Researcher: The surface this binder covers spans two regions of its target, a DUF433 domain-containing protein: a pair of helices joined by a short turn, and a later stretch of leucine-bearing helices and a histidine-containing loop. The binder has 63 residues in three helices.

Target: MTFITDTPVTWQYLDIDAQNQATIANSRVSVAQLIQEKHAHGWSPEELHFQHPEISLAAIYSALSYYYTYQHQIDAQIAQEQEKIQNLQADLITMRVGHHTADFQQMLQQKRQQQPG

Starting binder: SEEMIAAIRKYLAYYDKNPDAFQLSYVQKVAKERGLSGRISIEEVRRIREEFRQFIRDLEELA

Structure prediction before any mutation:
């Protein structure tokens, strides 16, 4: 639920732009990135702090609070970005370029034998 | 082939703009492939991240 009042909510530790995109203050790490890491890896806020030692636990909890306040909008932004990445990955798979395929390893060996530059 | 190189270069150009999002997508994909549903240990994530870094280096070598 989006909360809008005459006294706007202040989000400590976050820099928020005009499009409600939030980053951790004095960092390049976005709320969207932290949320994706939390959900993708099943990590706790303490594990997020361990992985980003420059980001205080207080800032991580502020990011989580911001996420749940604007969850629908942030989830939509995340899905759009991931769809773009997935399309790029699909292009590589079509070209038989994959991280664990025998075809990829064979291409690397052939390149190395032909004097890779 | 020229098509393969173009696809690699496009991938790397977008990767350069947002490396963390690409790494996350890779970890999710690999974790799903390996049946690591639910919580993934920090050690396993670190291992998969190193595999991704090597994948990026390999793509750069091919391009």

What kind of evidence is there?

Modeller: All structures and outcomes here are computed predictions, with no experimental check. Each variant is built on, and compared with, the current lead, the best design so far.

Researcher: What does F22V do in the binder's second helix?

Modeller: It is predicted to boost binding and becomes the current lead. Phenylalanine rests against target I85 and L88, while valine reaches only I85. Binder Y14 and S25 now meet I85 too, so the smaller side chain may let its neighbours settle closer, although binder N18 loses its hydrogen bond to target E81.

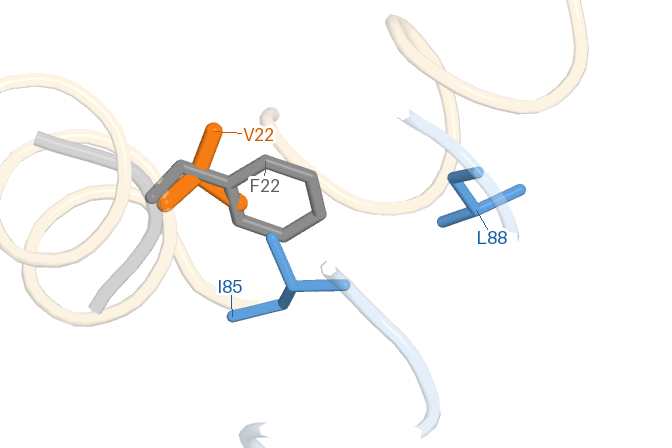
F22V beside target I85 and L88, with the old side chain gray, the new one orange and target residues blue. In every panel, a dashed line is a polar contact in that particular model; the text counts only contacts that most of the models share.

Researcher: And Q28I/F55Y, in the second and third helices?

Modeller: The pair comes out ahead in the prediction, and both are carried forward. Isoleucine keeps the contact with target A40. Tyrosine still lies against target G98, H99 and F104, and adds a hydrogen bond to the V97 backbone. Binder V30 and E33 also pick up target H99. A ring bearing a hydroxyl plausibly suits this loop's exposed backbone, but neither replacement is tested alone.

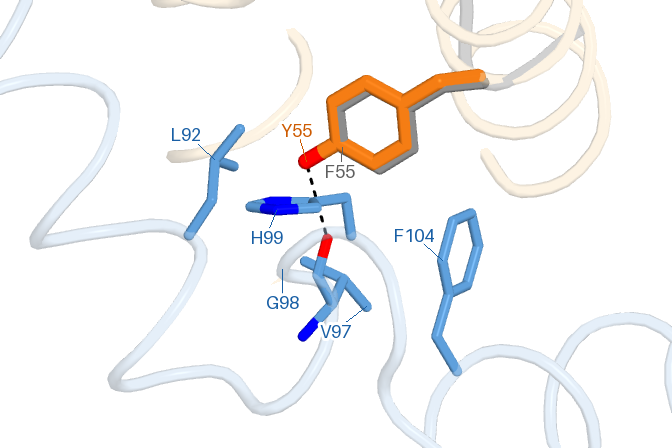
F55Y with target L92, V97, G98, H99 and F104.

Researcher: How does S25A fare in the second helix?

Modeller: Predicted binding is about unchanged, so serine stays. Alanine still touches target I85 but cannot hydrogen-bond to Q89, which suggests that this bond adds little.

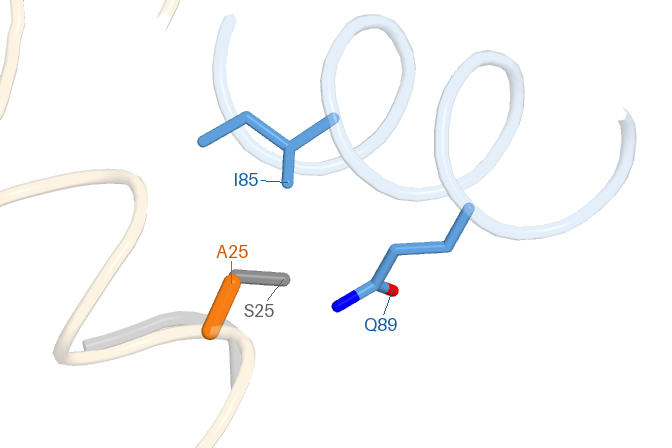
S25A beside target I85 and Q89.

Researcher: What about the combination A21S/S25A?

Modeller: It scores level with the current lead and is not kept. Binder S21 turns a simple contact with target E81 into a hydrogen bond, while the bond to target Q89 disappears again. Since S25A alone is neutral, the new bond seems to bring little either.

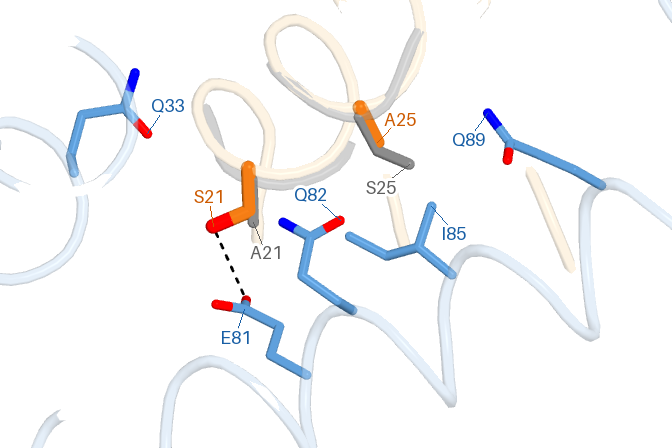
A21S/S25A with target Q33, E81, I85 and Q89.

Researcher: Further along that helix, what comes of V30S?

Modeller: Neither a predicted gain nor a loss, and valine remains. Serine gives up valine's contact with target H99, and binder E33 loses its hydrogen bond to that histidine. Binder Y14 gains one to target E81, so the lost contacts may be minor or compensated.

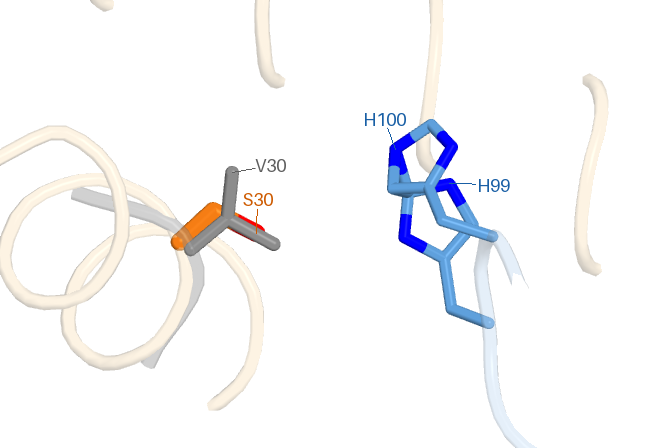
V30S near target H99 and H100.

Researcher: And E61Q, near the binder's C terminus?

Modeller: The prediction hardly moves, leaving the current lead in place. Glutamate touches target L108 and forms a salt bridge with R112. Glutamine loses L108 but hydrogen-bonds to R112, so a neutral polar partner appears sufficient for that arginine.

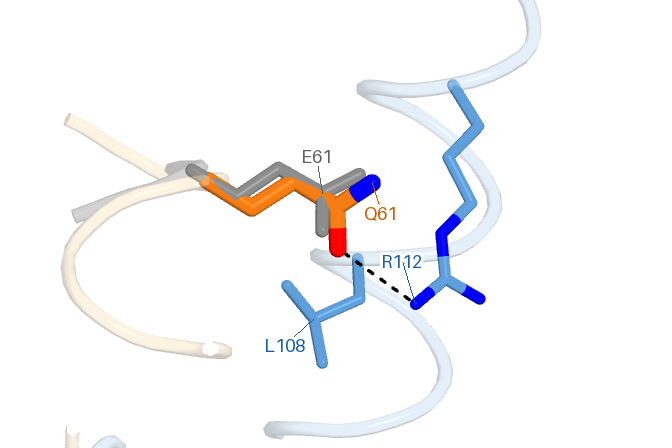
E61Q beside target L108 and R112.

Researcher: What happens with A7S/I28V, in the first two helices?

Modeller: The variant ties in the prediction and is set aside. Alanine and serine alike only graze target D91, L92 and M95. The shorter valine nearly loses target A40, suggesting that isoleucine's fuller contact there is dispensable.

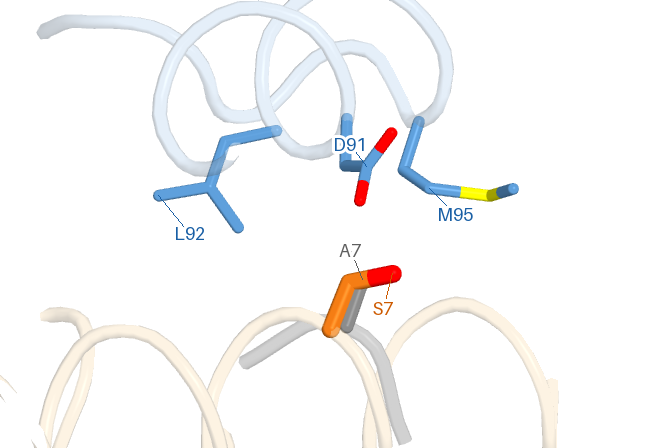
A7S near target D91, L92 and M95.

Researcher: How about Y26F/V30A, both in the second helix?

Modeller: That is a large predicted loss, and the pair is dropped. Both original side chains lie against target H99, but the variant cannot be placed reliably, so its contacts are unknown. The tolerance of V30S casts suspicion on losing the tyrosine hydroxyl, or on the combination, without settling it.

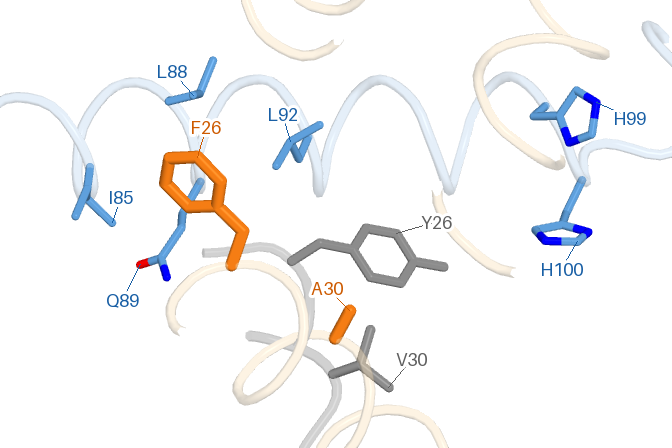
Y26F/V30A with target Q89, L92, H99 and H100.

Researcher: What of K10I/V30E/E51Y, one replacement in each helix?

Modeller: It scores far below the current lead, which stands. In the lead, binder K10 leans on target L88, binder V30 meets target H99, and binder E51 just brushes target H100. The variant has no dependable modelled arrangement. A new charge or a bulky ring might disturb the fit at the histidine loop, but no contacts confirm this.

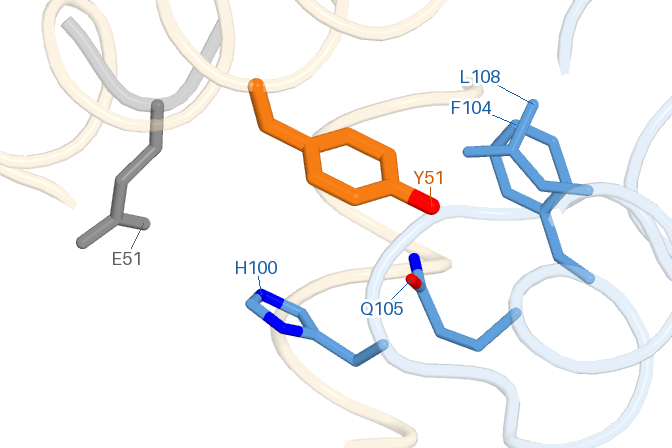
E51Y, laid onto the earlier design's pose, with target H100, F104, Q105 and L108.

Researcher: And E33Y/Y55R, in the second and third helices?

Modeller: This pair is predicted to diminish binding sharply and is discarded. Neither new side chain holds a lasting contact. The hydrogen bonds to target H99 and the V97 backbone vanish, along with the ring's packing against G98, H99 and F104. Binder Y26 and V30 also leave target H99. Flexible, charged arginine is probably a poor substitute for the ring, though E33Y may share the blame.

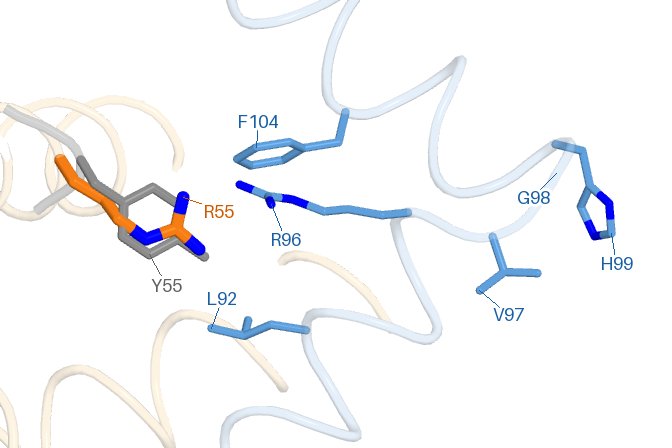
Y55R with target V97, G98, H99 and F104.

Researcher: How does Y11F/R39V/R49Q compare?

Modeller: It comes out about even in the prediction and is not adopted. In the first helix, phenylalanine covers target L88 and L92 as tyrosine does, so the ring seems to be what counts. Binder R39, in a loop, and R49, in the third helix, give up salt bridges to target E47 and E37. Valine touches target G42 instead, and glutamine skims target Q51. Competition from water may limit what those bridges are worth.

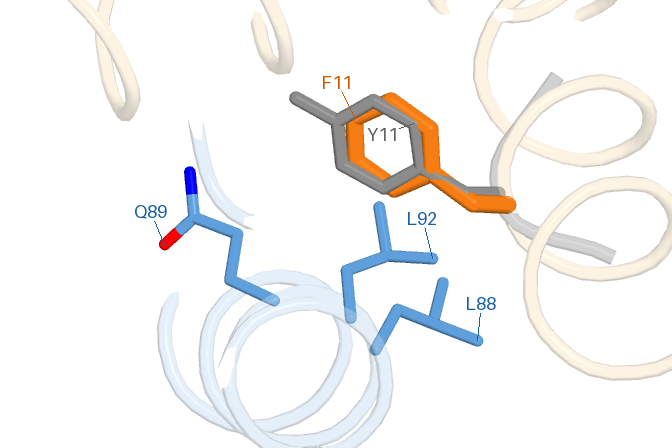
Y11F beside target L88, Q89 and L92.

Researcher: What does N18Y/E61L give?

Modeller: No real change in predicted binding, so neither is retained. In the binder's first loop, asparagine hardly reaches target E81, and tyrosine finds no stable partner. Leucine trades the salt bridge with target R112 for packing against K111 and R112, whose long side chains offer some nonpolar surface.

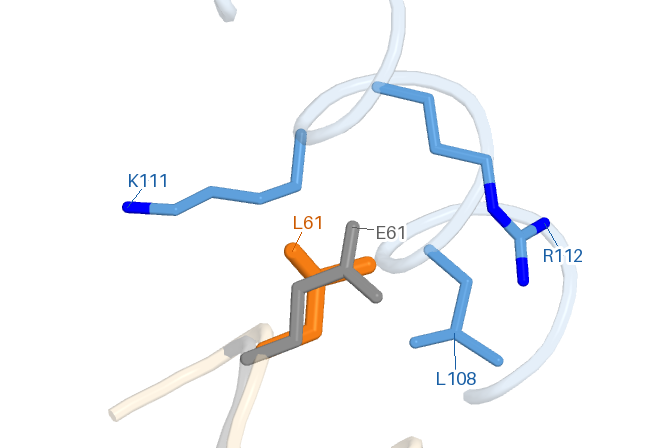
E61L with target L108, K111 and R112.

Researcher: And D58N, in the third helix?

Modeller: It scores on a par with the current lead, which keeps its aspartate. Asparagine preserves the packing on target F104 and L108 but loses the salt bridge to R112. The two side chains are similar in shape, so the charge looks optional here.

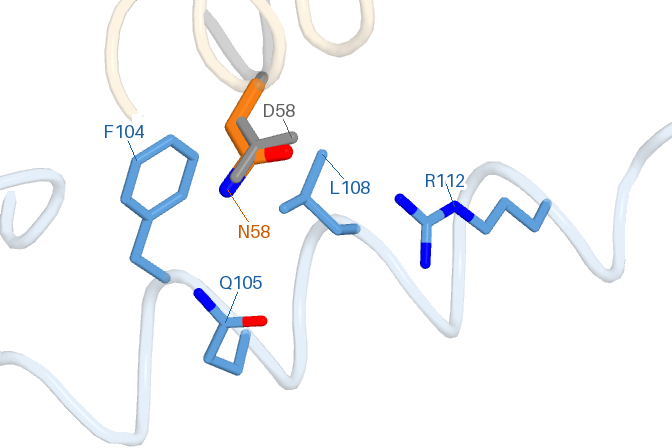
D58N with target F104, Q105, L108 and R112.

Researcher: What about L24F/Y26H/I42L, across the second and third helices?

Modeller: It comes out behind in the prediction and is not kept. Phenylalanine adds target A40 to the contacts with Q36 and E37, histidine hydrogen-bonds to target H99, and leucine keeps target W43 while adding Q51. These additions do not explain a loss. Elsewhere, binder I8, D20 and V30 lose target L92, R28 and H99 respectively, which may outweigh them.

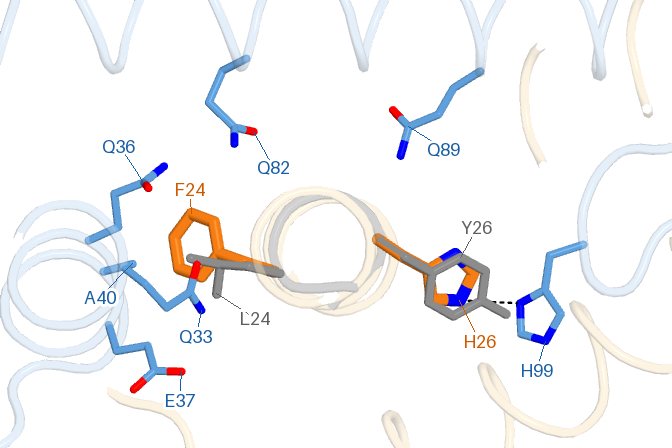
L24F/Y26H with target Q36, E37, A40 and H99.

Researcher: In those same helices, how does E33I/V45I/Y55F do?

Modeller: The result is a predicted loss, so the current lead holds. Binder I45 sits against target H41 and W43 just as valine does. Binder I33, however, cannot hydrogen-bond to target H99, and binder F55 loses the bond to the target's V97 backbone, now meeting L92, I93 and R96 instead of G98, H99 and F104. The tyrosine hydroxyl may help position the ring, although the accompanying replacements leave that uncertain.

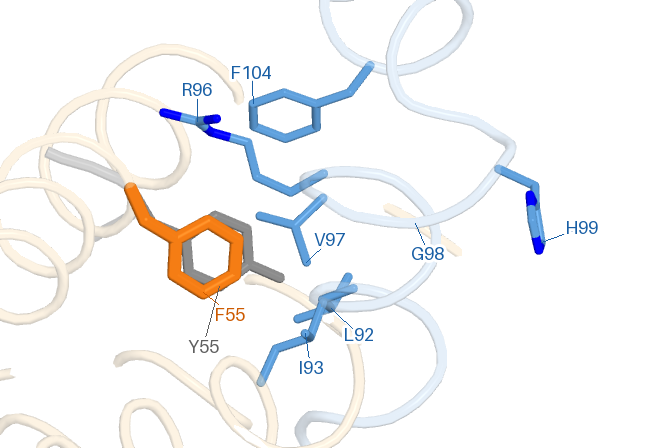
Y55F with target L92, I93, R96, V97, H99 and F104.

Researcher: And M4R/I40T/R53E?

Modeller: It scores above the current lead and takes its place. In the first helix, arginine retains methionine's contacts with target M95, V97 and M107 and adds a hydrogen bond to the M95 backbone. In the binder's second loop, threonine keeps the backbone bonds to target H41 and W43 and makes another hydrogen bond to H41. Binder position 53 has no steady contact before or after. Adding polar bonds while preserving packing is a plausible explanation, but the credit cannot be divided.

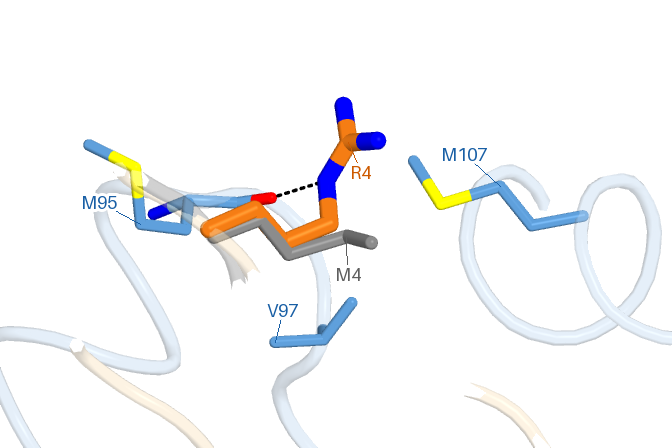
M4R beside target M95, V97 and M107.

Researcher: Which design is best overall?

Modeller: The one carrying M4R/F22V/Q28I/I40T/R53E/F55Y. It comes out far ahead of the start in the prediction, with a confidently modelled interface.

Its sequence: SEERIAAIRKYLAYYDKNPDAVQLSYVIKVAKERGLSGRTSIEEVRRIREEFEQYIRDLEELA

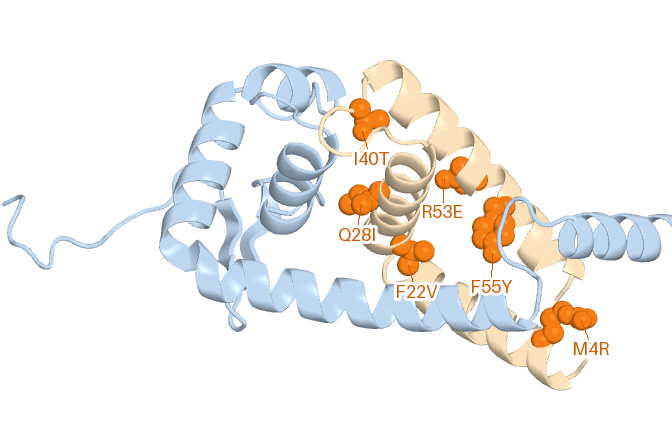
The whole final complex, with the target pale blue, the binder pale orange and side chains that differ from the start as orange spheres.

Researcher: So what does this target want from a binder?

Modeller: Along target I85, L88 and L92, the predictions favor a nonpolar face, with rings at binder positions 11 and 14 and a compact valine rather than phenylalanine at 22. That is the only gain traced to a single replacement.

Around target V97 to F104, they favor tyrosines at binder positions 55 and 26, one bonding to the loop's backbone and both lying against target H99. Every variant that replaces either tyrosine falls behind, though always with other changes present.

The best design also combines packing with hydrogen bonding through binder R4 at target M95 and binder T40 at target H41, while binder I42 and V45 cover target W43. Salt bridges from binder positions 39, 49, 58 and 61 appear negotiable, though no variant removes them all. The predictions argue against disturbing the tyrosines, restoring a bulky ring at binder position 22, or assuming that any extra hydrogen bond brings a gain.